Designing a nanobody against a bacterial N-acetyltransferase domain-containing protein

The target is a bacterial N-acetyltransferase domain-containing protein, with this sequence: MSQFELHENPAEINPQHVIDLYHLIGGDRPNLDEETIRKAFINSSYMATVSLPDGELVGWIRALSDSVSTTWIPEMVTHPEYGSLGVDGMLLDAVIDKYKHTTVYFQTFHTDFTERAGFYDKRGIKPMPNLIVCAKK

The starting nanobody, numbered sequentially along the chain rather than by an antibody scheme, is: QVQLVESGGGLVQAGGSLRLSCAASGSITSNSSTGWYRQAPGKQRELVATIFDGGDTIYADSVKGRFTISRDNAKNTVYLQMNSLKPEDTAVYYCRHKQPAERGYVRYWGQGTQVTVSS

Folding the sequences together gives this model.
Amino acid sequence: MSQFELHENPAEINPQHVIDLYHLIGGDRPNLDEETIRKAFINSSYMATVSLPDGELVGWIRALSDSVSTTWIPEMVTHPEYGSLGVDGMLLDAVIDKYKHTTVYFQTFHTDFTERAGFYDKRGIKPMPNLIVCAKK
Amino acid sequence: QVQLVESGGGLVQAGGSLRLSCAASGSITSNSSTGWYRQAPGKQRELVATIFDGGDTIYADSVKGRFTISRDNAKNTVYLQMNSLKPEDTAVYYCRHKQPAERGYVRYWGQGTQVTVSS
């Protein structure tokens, strides 16, 4: 049986490994440094990482939740070499399982949703039509 | 430097079996892993199976139960036993060795061996 290790302790995270993985997938996030990453994980309601048996970080997720009605997933990142092995499903399911009595929200690209419809459909995840995401910079 | 020599590819009928070998030589370090990736025409290279120094293994879902990865430490050789082969398994199979480096990990690749599964 293949295995990945899921870890949920933010104190055990190496922020530089998180930054390196984010850059590997082409991420462009302002203020991406070790202090900012540490604060984001500490201030999140939940976080998880997935590592290979040799300790290499291959994915991470964080969630913001009131634990009663609303959970938001602001970020989930997976290593491109290992994405086909279910790392993203492990991470997403960890949040969904923990917060199963809330509505779990996230945003994604239209192409991600259409290209991975089976992944989302088997988890009961539906787009919210007639809504848009608004942000103040 | 690490050099990888792959062998065992070829043509086989559906339902058949093949055993791939990857012999590693050079400056091999501990906490390493060796495995197989494959690339079919028009597709991206994908992980098939990996075995780690401690004996842990990772398999792609598409090959679980059919393929078995193993290692002979005395020979620095990793084997992929491929059973119940399907035409969808047709690809060039690459051995990949990964080991620690000063910053992260260094990856070494073999030249590739063709596996063709006829229907």
């Amino acid at each position: 049986m293949s295995q990945f290790e899921l870890h949920e302790n933010p104190a055990e995270i190496n922020p530089q490994h998180v930054i390196d993985l984010y850059h590997l997938i082409g991420g462009d996030r302002p203020n991406l440094d070790e202090e900012t990453i540490r604060k984001a994980f500490i201030n999140s309601s939940y976080m998880a990482t997935v590592s290979l048996p040799d300790g290499e970080l291959v994915g991470w997720i964080r969630a913001l939740s009131d634990s009663v009605s609303t959970t938001w997933i602001p970020e989930m990142v997976t290593h491109p070499e290992y994405g086909s092995l279910g790392v993203d499903g492990m991470l997403l399911d960890a949040v969904i399982d923990k917060y199963k009595h809330t509505t779990v929200y996230f945003q994604t690209f239209h192409t991600d949703f259409t290209e991975r419809a089976g992944f989302y459909d088997k988890r009961g995840i539906k787009p919210m039509p007639n809504l848009i995401v608004c942000a103040k910079k | 430097q690490v050099q990888l020599v792959e062998s065992g590819g070829g043509l086989v009928q559906a339902g058949g079996s093949l055993r791939l070998s990857c012999a590693a030589s050079g400056s091999i370090t501990s906490n390493s892993s060796t495995g197989w990736y494959r690339q079919a025409p028009g597709k991206q290279r994908e992980l098939v199976a990996t075995i780690f120094d401690g004996g842990d293994t990772i398999y792609a879902d598409s090959v679980k139960g059919r393929f078995t990865i193993s290692r002979d430490n005395a020979k620095n050789t990793v084997y992929l036993q491929m059973n119940s082969l399907k035409p969808e398994d047709t690809a060039v199979y690459y051995c990949r060795h990964k080991q620690p480096a000063e910053r992260g990990y260094v990856r070494y690749w073999g030249q590739g061996t063709q596996v063709t599964v006829s229907s």

All structures and binding outcomes here are computational predictions, and none comes from an assay.

Round 1 tries D56Q+I58A+Y105F, and the variant looks like a better binder than the starting design in the prediction. In the binder's CDR2, Asp56 rests against target Pro53, while the longer, neutral Gln also reaches Gln3. Shrinking Ile58 to Ala trades contact with target Gln3 and Phe4 for contact with Leu85. In CDR3, Phe105 still lies against target Asp54 and Glu56, but lacks the hydroxyl that Tyr uses to hydrogen bond to the Asp54 backbone. The backbone of framework Leu47 also gains a hydrogen bond to target Ser84. Shedding a negative charge may help against an acidic target, though no one substitution can take the credit. All three are carried forward.

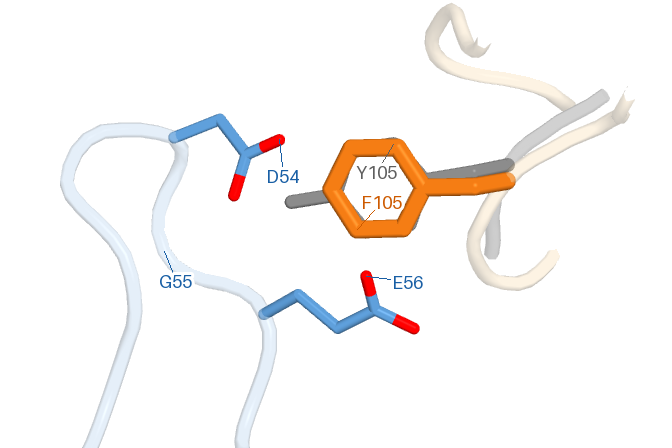
Y105F beside target Asp54, Gly55 and Glu56, with the old side chain gray, the new one orange and target residues blue. Throughout, dashed lines are the polar contacts of just the one model drawn; the description keeps to bonds found in a majority of the models.

Round 2 is S33A+R96Y. According to the prediction, this variant binds far worse than the best design so far, and it has no reliable bound structure. Ser33 in CDR1 only grazes target Asp54, whereas Arg96 in CDR3 forms a salt bridge with target Glu81. Tyrosine cannot supply that positive charge, making R96Y the likelier culprit. Neither substitution is kept.

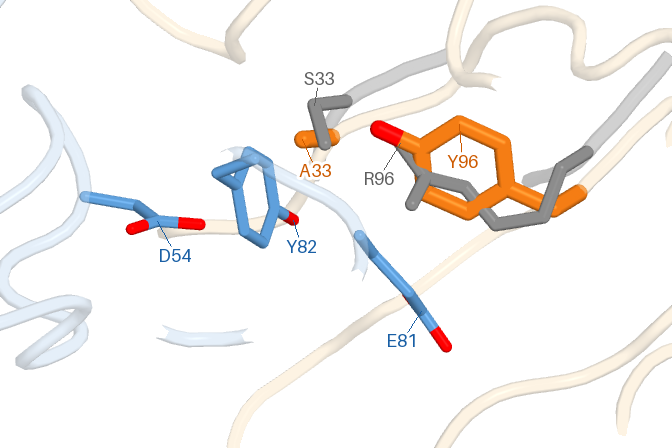
R96Y and S33A, shown with target Asp54, Glu81 and Tyr82.

In round 3, S33N+F105R is predicted to weaken binding sharply, leaving the placement of the nanobody uncertain. An arginine near target Asp54 and Glu56 sounds attractive, but binder Lys98 already pairs with both. Arg105 might crowd that positive charge while giving up the flat ring that covers them. Asn33 could also be responsible, and the pair is discarded.

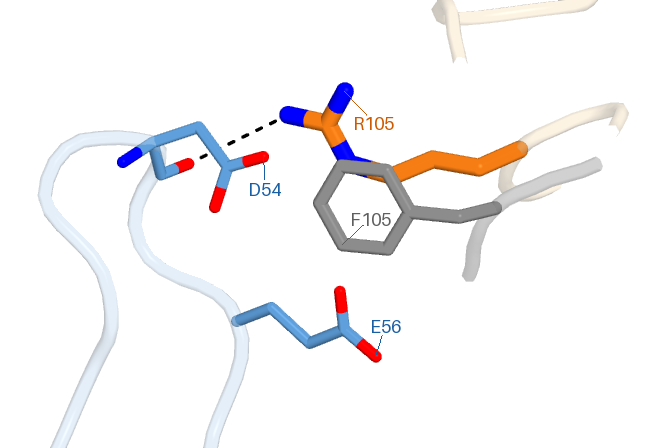
F105R next to target Asp54 and Glu56.

Round 4 makes F105Y+R107W, and the predicted consequence for complex formation is a large loss, with no trustworthy docking arrangement. Tyr105 merely restores the starting residue, so suspicion falls on position 107. This CDR3 arginine forms salt bridges with target Glu56 and Glu81 and hydrogen bonds to Tyr82. Tryptophan is bulky and neutral, and presumably cannot link those carboxylates. The round 1 design stands.

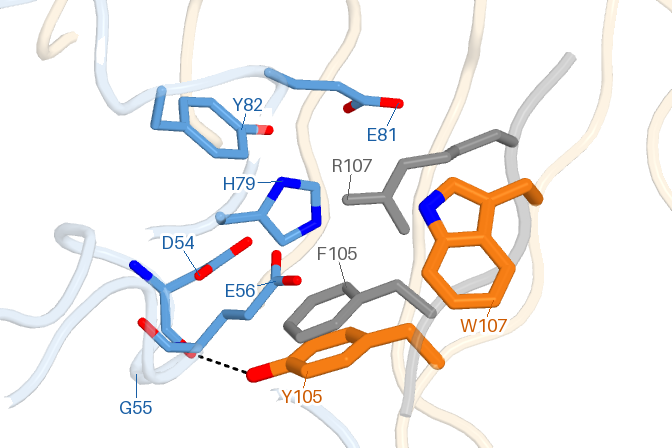
F105Y and R107W among target Asp54, Gly55, Glu56, His79, Glu81 and Tyr82.

Round 5 brings Q56F+R107Y, which is expected to bind far worse than the best design so far. Tyr107 only brushes target Glu56, with none of the arginine's salt bridges or its bond to Tyr82. Phe56 keeps target Pro53 but loses Gln3. The hydrogen bonds from binder Leu47 to target Ser84 and binder Lys98 to target Tyr82 disappear too, suggesting that the disturbance spreads across the interface. Both substitutions are dropped.

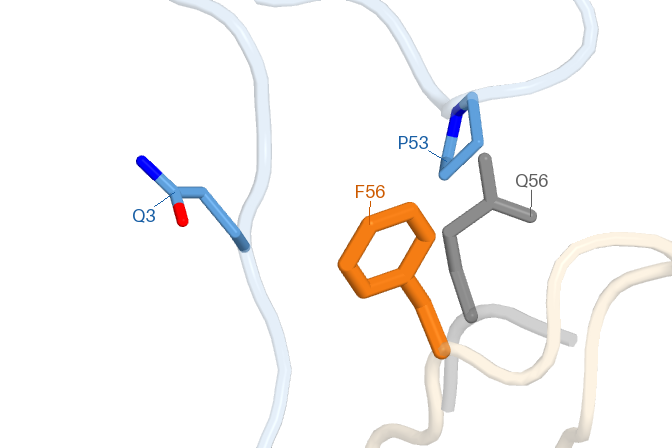
Q56F with target Gln3 and Pro53.

Round 6 tests Q56D+A58L+V106A, which in the prediction looks like neither a better nor a worse binder than the best design so far. Asp56 retains target Pro53 but loses Gln3, and Leu58 touches target Phe4 instead of Leu85. CDR3 position 106 has no lasting target contact as either Val or Ala. Since the return of Asp56 is tolerated here, charge removal is at best an incomplete explanation for round 1. Nothing is carried forward.

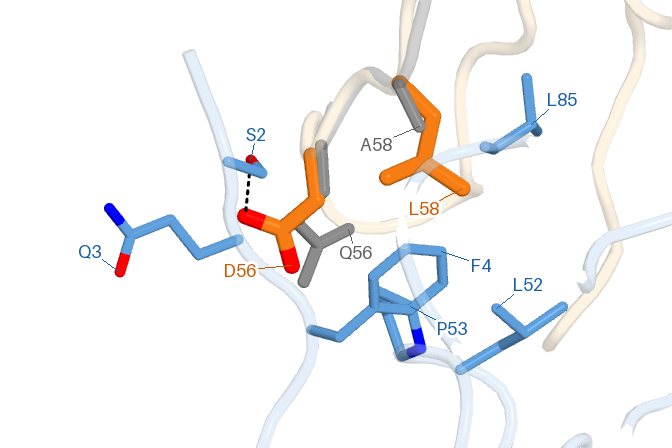
A58L and Q56D near target Ser2, Gln3, Phe4, Leu52, Pro53 and Leu85.

Round 7 combines S33R+F52L+R96Y. According to the prediction, it binds far worse than the best design so far, and no convincing complex emerges. The Arg96 salt bridge to target Glu81 is again removed, and an arginine at position 33 evidently does not rescue the variant. Phe52 in CDR2 lies across target Leu52, Pro53 and Asp54, a loop that leucine may cover less well than a broad ring. These effects cannot be separated, and all three substitutions are set aside.

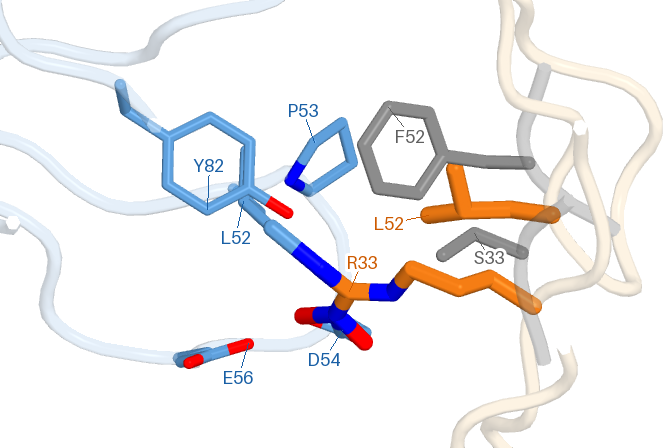
F52L and S33R, with target Leu52, Pro53, Asp54, Glu56 and Tyr82.

In round 8, Q56D+A58L+A101S leaves predicted binding about unchanged. Asp56 again keeps target Pro53 without Gln3, while Leu58 now reaches target Gln3, Phe4 and Leu85. Position 101 in CDR3 makes no consistent contact before or after. As in round 6, positions 56 and 58 seem to accept more than one combination, and touching more of the target is not automatically an improvement. The round 1 design remains in place.

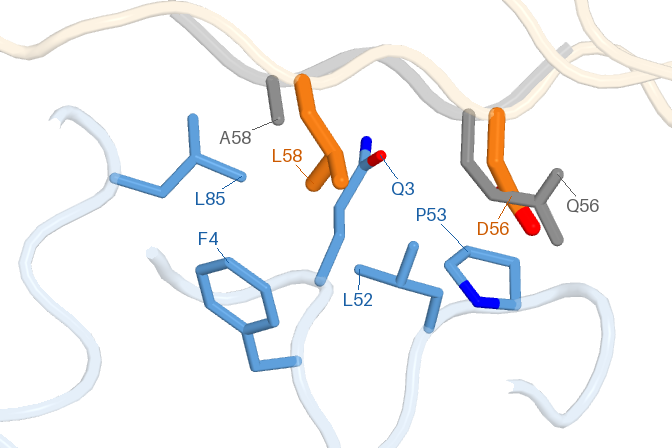
A58L and Q56D alongside target Gln3, Phe4, Leu52, Pro53 and Leu85.

Round 9 is F52M+F105R, and its predicted effect on complex formation is a large loss, with no dependable binding mode. Both binder rings flanking target Asp54 give way to flexible chains, which probably fit the loop from Leu52 to Glu56 less snugly. F105R also appears in round 3, so it may be enough to explain this result, leaving the effect of Met52 unresolved. Neither is kept.

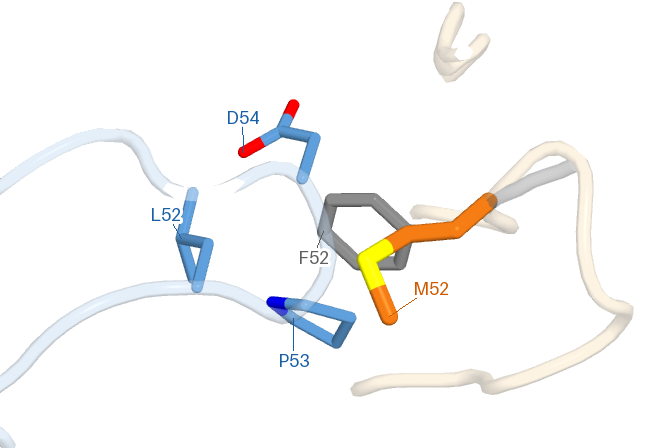
F52M with target Leu52, Pro53 and Asp54, the variant laid onto the earlier design's pose.

Round 10 tries R96S+R107Y. Relative to the best design so far, it is predicted to bind far worse, and its position on the target cannot be established. Both arginines that pair with target Glu81 are gone, along with the links from Arg107 to Glu56 and Tyr82. Serine and tyrosine can donate hydrogen bonds, but that appears to be a poor substitute for positive charge here. The arginines stay.

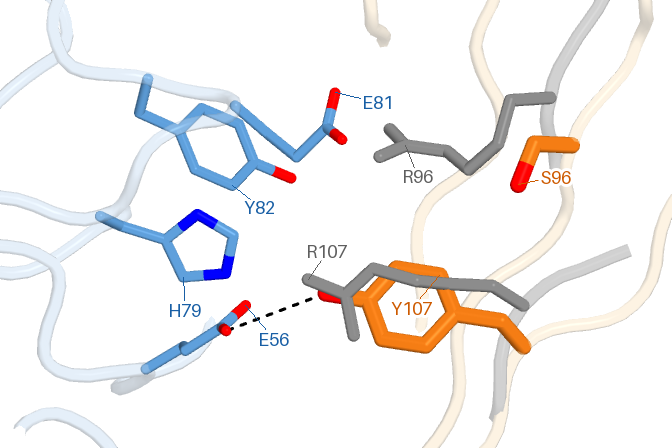
R107Y and R96S facing target Glu56, His79, Glu81 and Tyr82.

Round 11 introduces T57Y+Q99R, and the modelled variant looks like a better binder than the best design so far. Thr57 in CDR2 hardly reaches target Gln3. Tyr57 sits against it and hydrogen bonds to it through its own backbone, including a backbone-to-backbone pairing. In the framework, Glu46 now touches target Ser84, and Asp61 makes a main-chain hydrogen bond with the Ser84 backbone. Position 99 in CDR3 has no persistent contact as Gln or Arg. The contacts point to Tyr57 settling CDR2 against the target's N-terminus, although the extra charge of Arg99 could help from a distance. Both are carried forward.

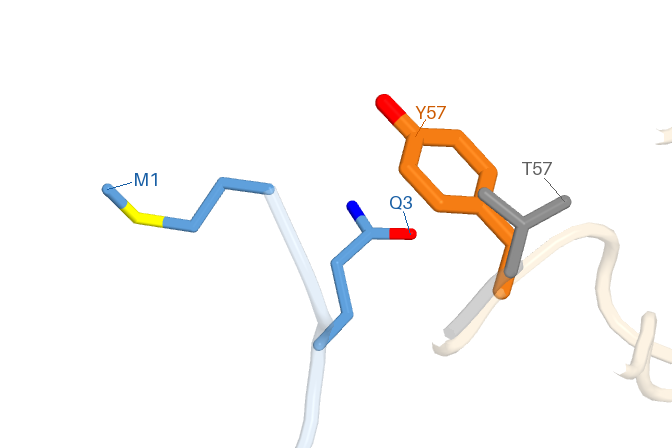
T57Y beside target Met1 and Gln3.

Round 12 is Y59F+R96I+F105N, and according to the prediction it binds far worse than the best design so far. Ile96 has no stable target contact, so the salt bridge from this position to Glu81 is lost. Asn105 hydrogen bonds to target Glu56 but no longer covers it and Asp54 as the ring does. In CDR2, Phe59 loses the backbone hydrogen bond that Tyr59 makes to target Ser2 and only skims Leu85. Binder Glu46 also leaves target Ser84. The missing arginine is a recurring suspect, though all three substitutions could contribute, and none is kept.

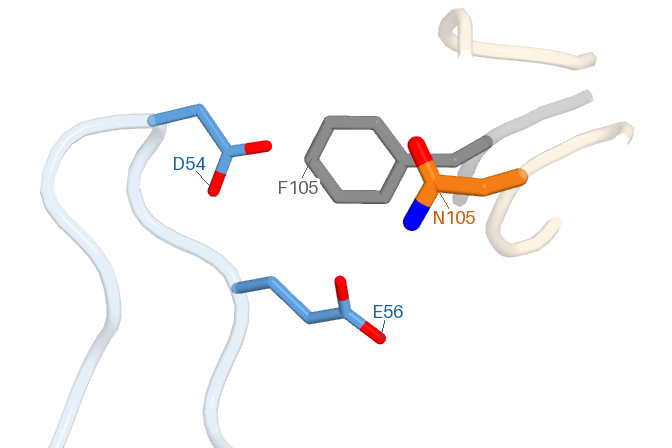
F105N with target Asp54 and Glu56.

In round 13, Q56M+K98Y is predicted to weaken binding greatly, and the model finds no credible arrangement for the complex. Lys98 in CDR3 forms salt bridges with target Asp54 and Glu56 and a hydrogen bond to Tyr82. Tyrosine puts a neutral ring where that charged amine sits. Because position 56 tolerates both Gln and Asp, K98Y seems the more probable cause, though Met56 is not tested alone. The round 11 design stands.

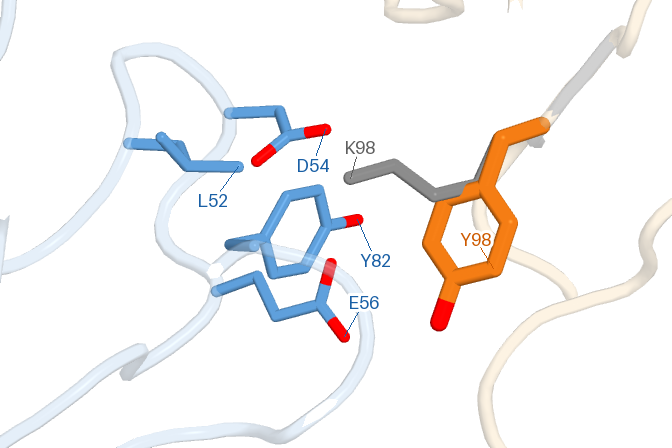
K98Y with target Leu52, Asp54, Glu56 and Tyr82, the variant laid onto the earlier design's pose.

Round 14 makes T29S+Y59Q, and the predicted consequence for complex formation is a gain. Position 29 in CDR1 has no regular target contact with either side chain. Gln59 keeps the backbone hydrogen bond to target Ser2, and binder Tyr57 gains a hydrogen bond to the backbone of target Met1. A slimmer residue at 59 may let the N-terminus settle closer, but the contacts do not show which substitution is responsible. Both are carried forward.

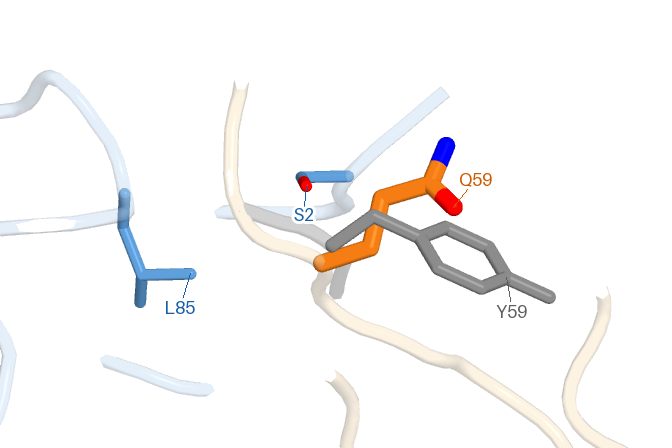
Y59Q near target Ser2 and Leu85.

Round 15 tests Q56A+Y57T+Q59Y. Relative to the best design so far, it is expected to bind worse. Ala56 holds on to target Pro53 but loses Gln3. Thr57 gives up the packing and hydrogen bonds with target Met1 and Gln3, retaining just a faint touch on Gln3. Tyr59 lacks the backbone bond to target Ser2 and only grazes Gln3 and Leu85. Since Tyr59 does make that bond when Tyr57 is present, these CDR2 residues probably work together. The substitutions are dropped.

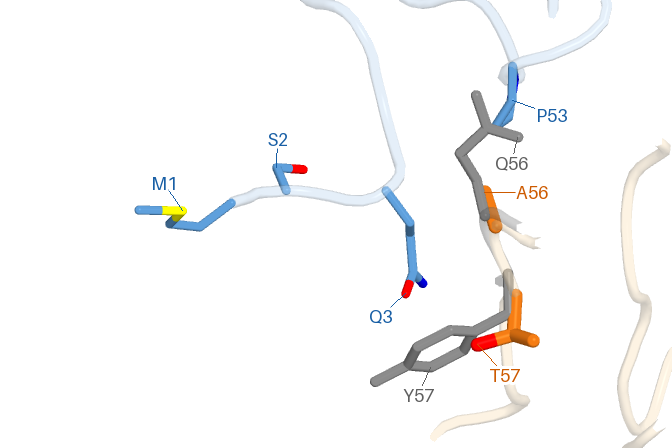
Y57T and Q56A with target Met1, Ser2, Gln3 and Pro53.

The best design overall is the one from round 14, carrying T29S+D56Q+T57Y+I58A+Y59Q+Q99R+Y105F. It is predicted to bind far better than the start, with a confidently modelled interface. Its sequence is: QVQLVESGGGLVQAGGSLRLSCAASGSISSNSSTGWYRQAPGKQRELVATIFDGGQYAQADSVKGRFTISRDNAKNTVYLQMNSLKPEDTAVYYCRHKRPAERGFVRYWGQGTQVTVSS

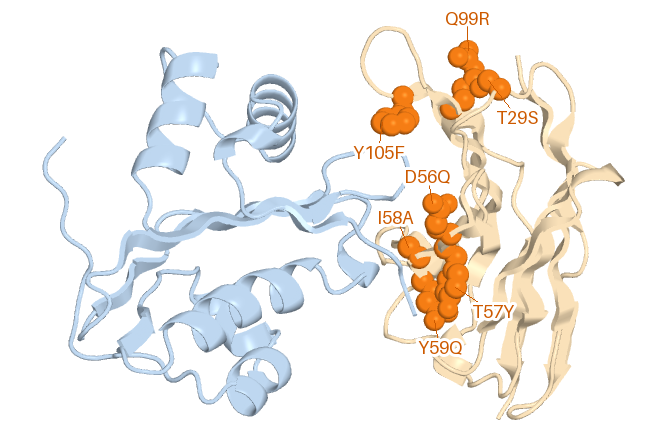
The whole final complex, with the target pale blue, the binder pale orange and side chains that differ from the start as orange spheres.

Against this target, the predictions favor positive side chains facing the acidic loop residues: binder Arg96 at target Glu81, Lys98 at Asp54 and Glu56, and Arg107 at Glu56 and Glu81. Every variant replacing one of these with a neutral residue fares far worse, though always alongside other substitutions. They also favor keeping rings at binder positions 52 and 105, over target Leu52 to Glu56. An added arginine at 105 is best avoided, despite the nearby acids.

The favored route to improvement leaves that core intact and extends CDR2 along target Met1, Ser2 and Gln3, using Tyr57 and Gln59, largely through backbone hydrogen bonds. Positions 56 and 58 are more forgiving, accepting Gln with Ala or Asp with Leu. The final model also has framework Tyr37 hydrogen bonded to target Glu81, framework Leu47 against target Tyr82 and Leu85, and CDR3 Arg103 in a salt bridge with target Asp20. Those binder positions are never varied, so keeping them is a sensible default, but their importance is untested.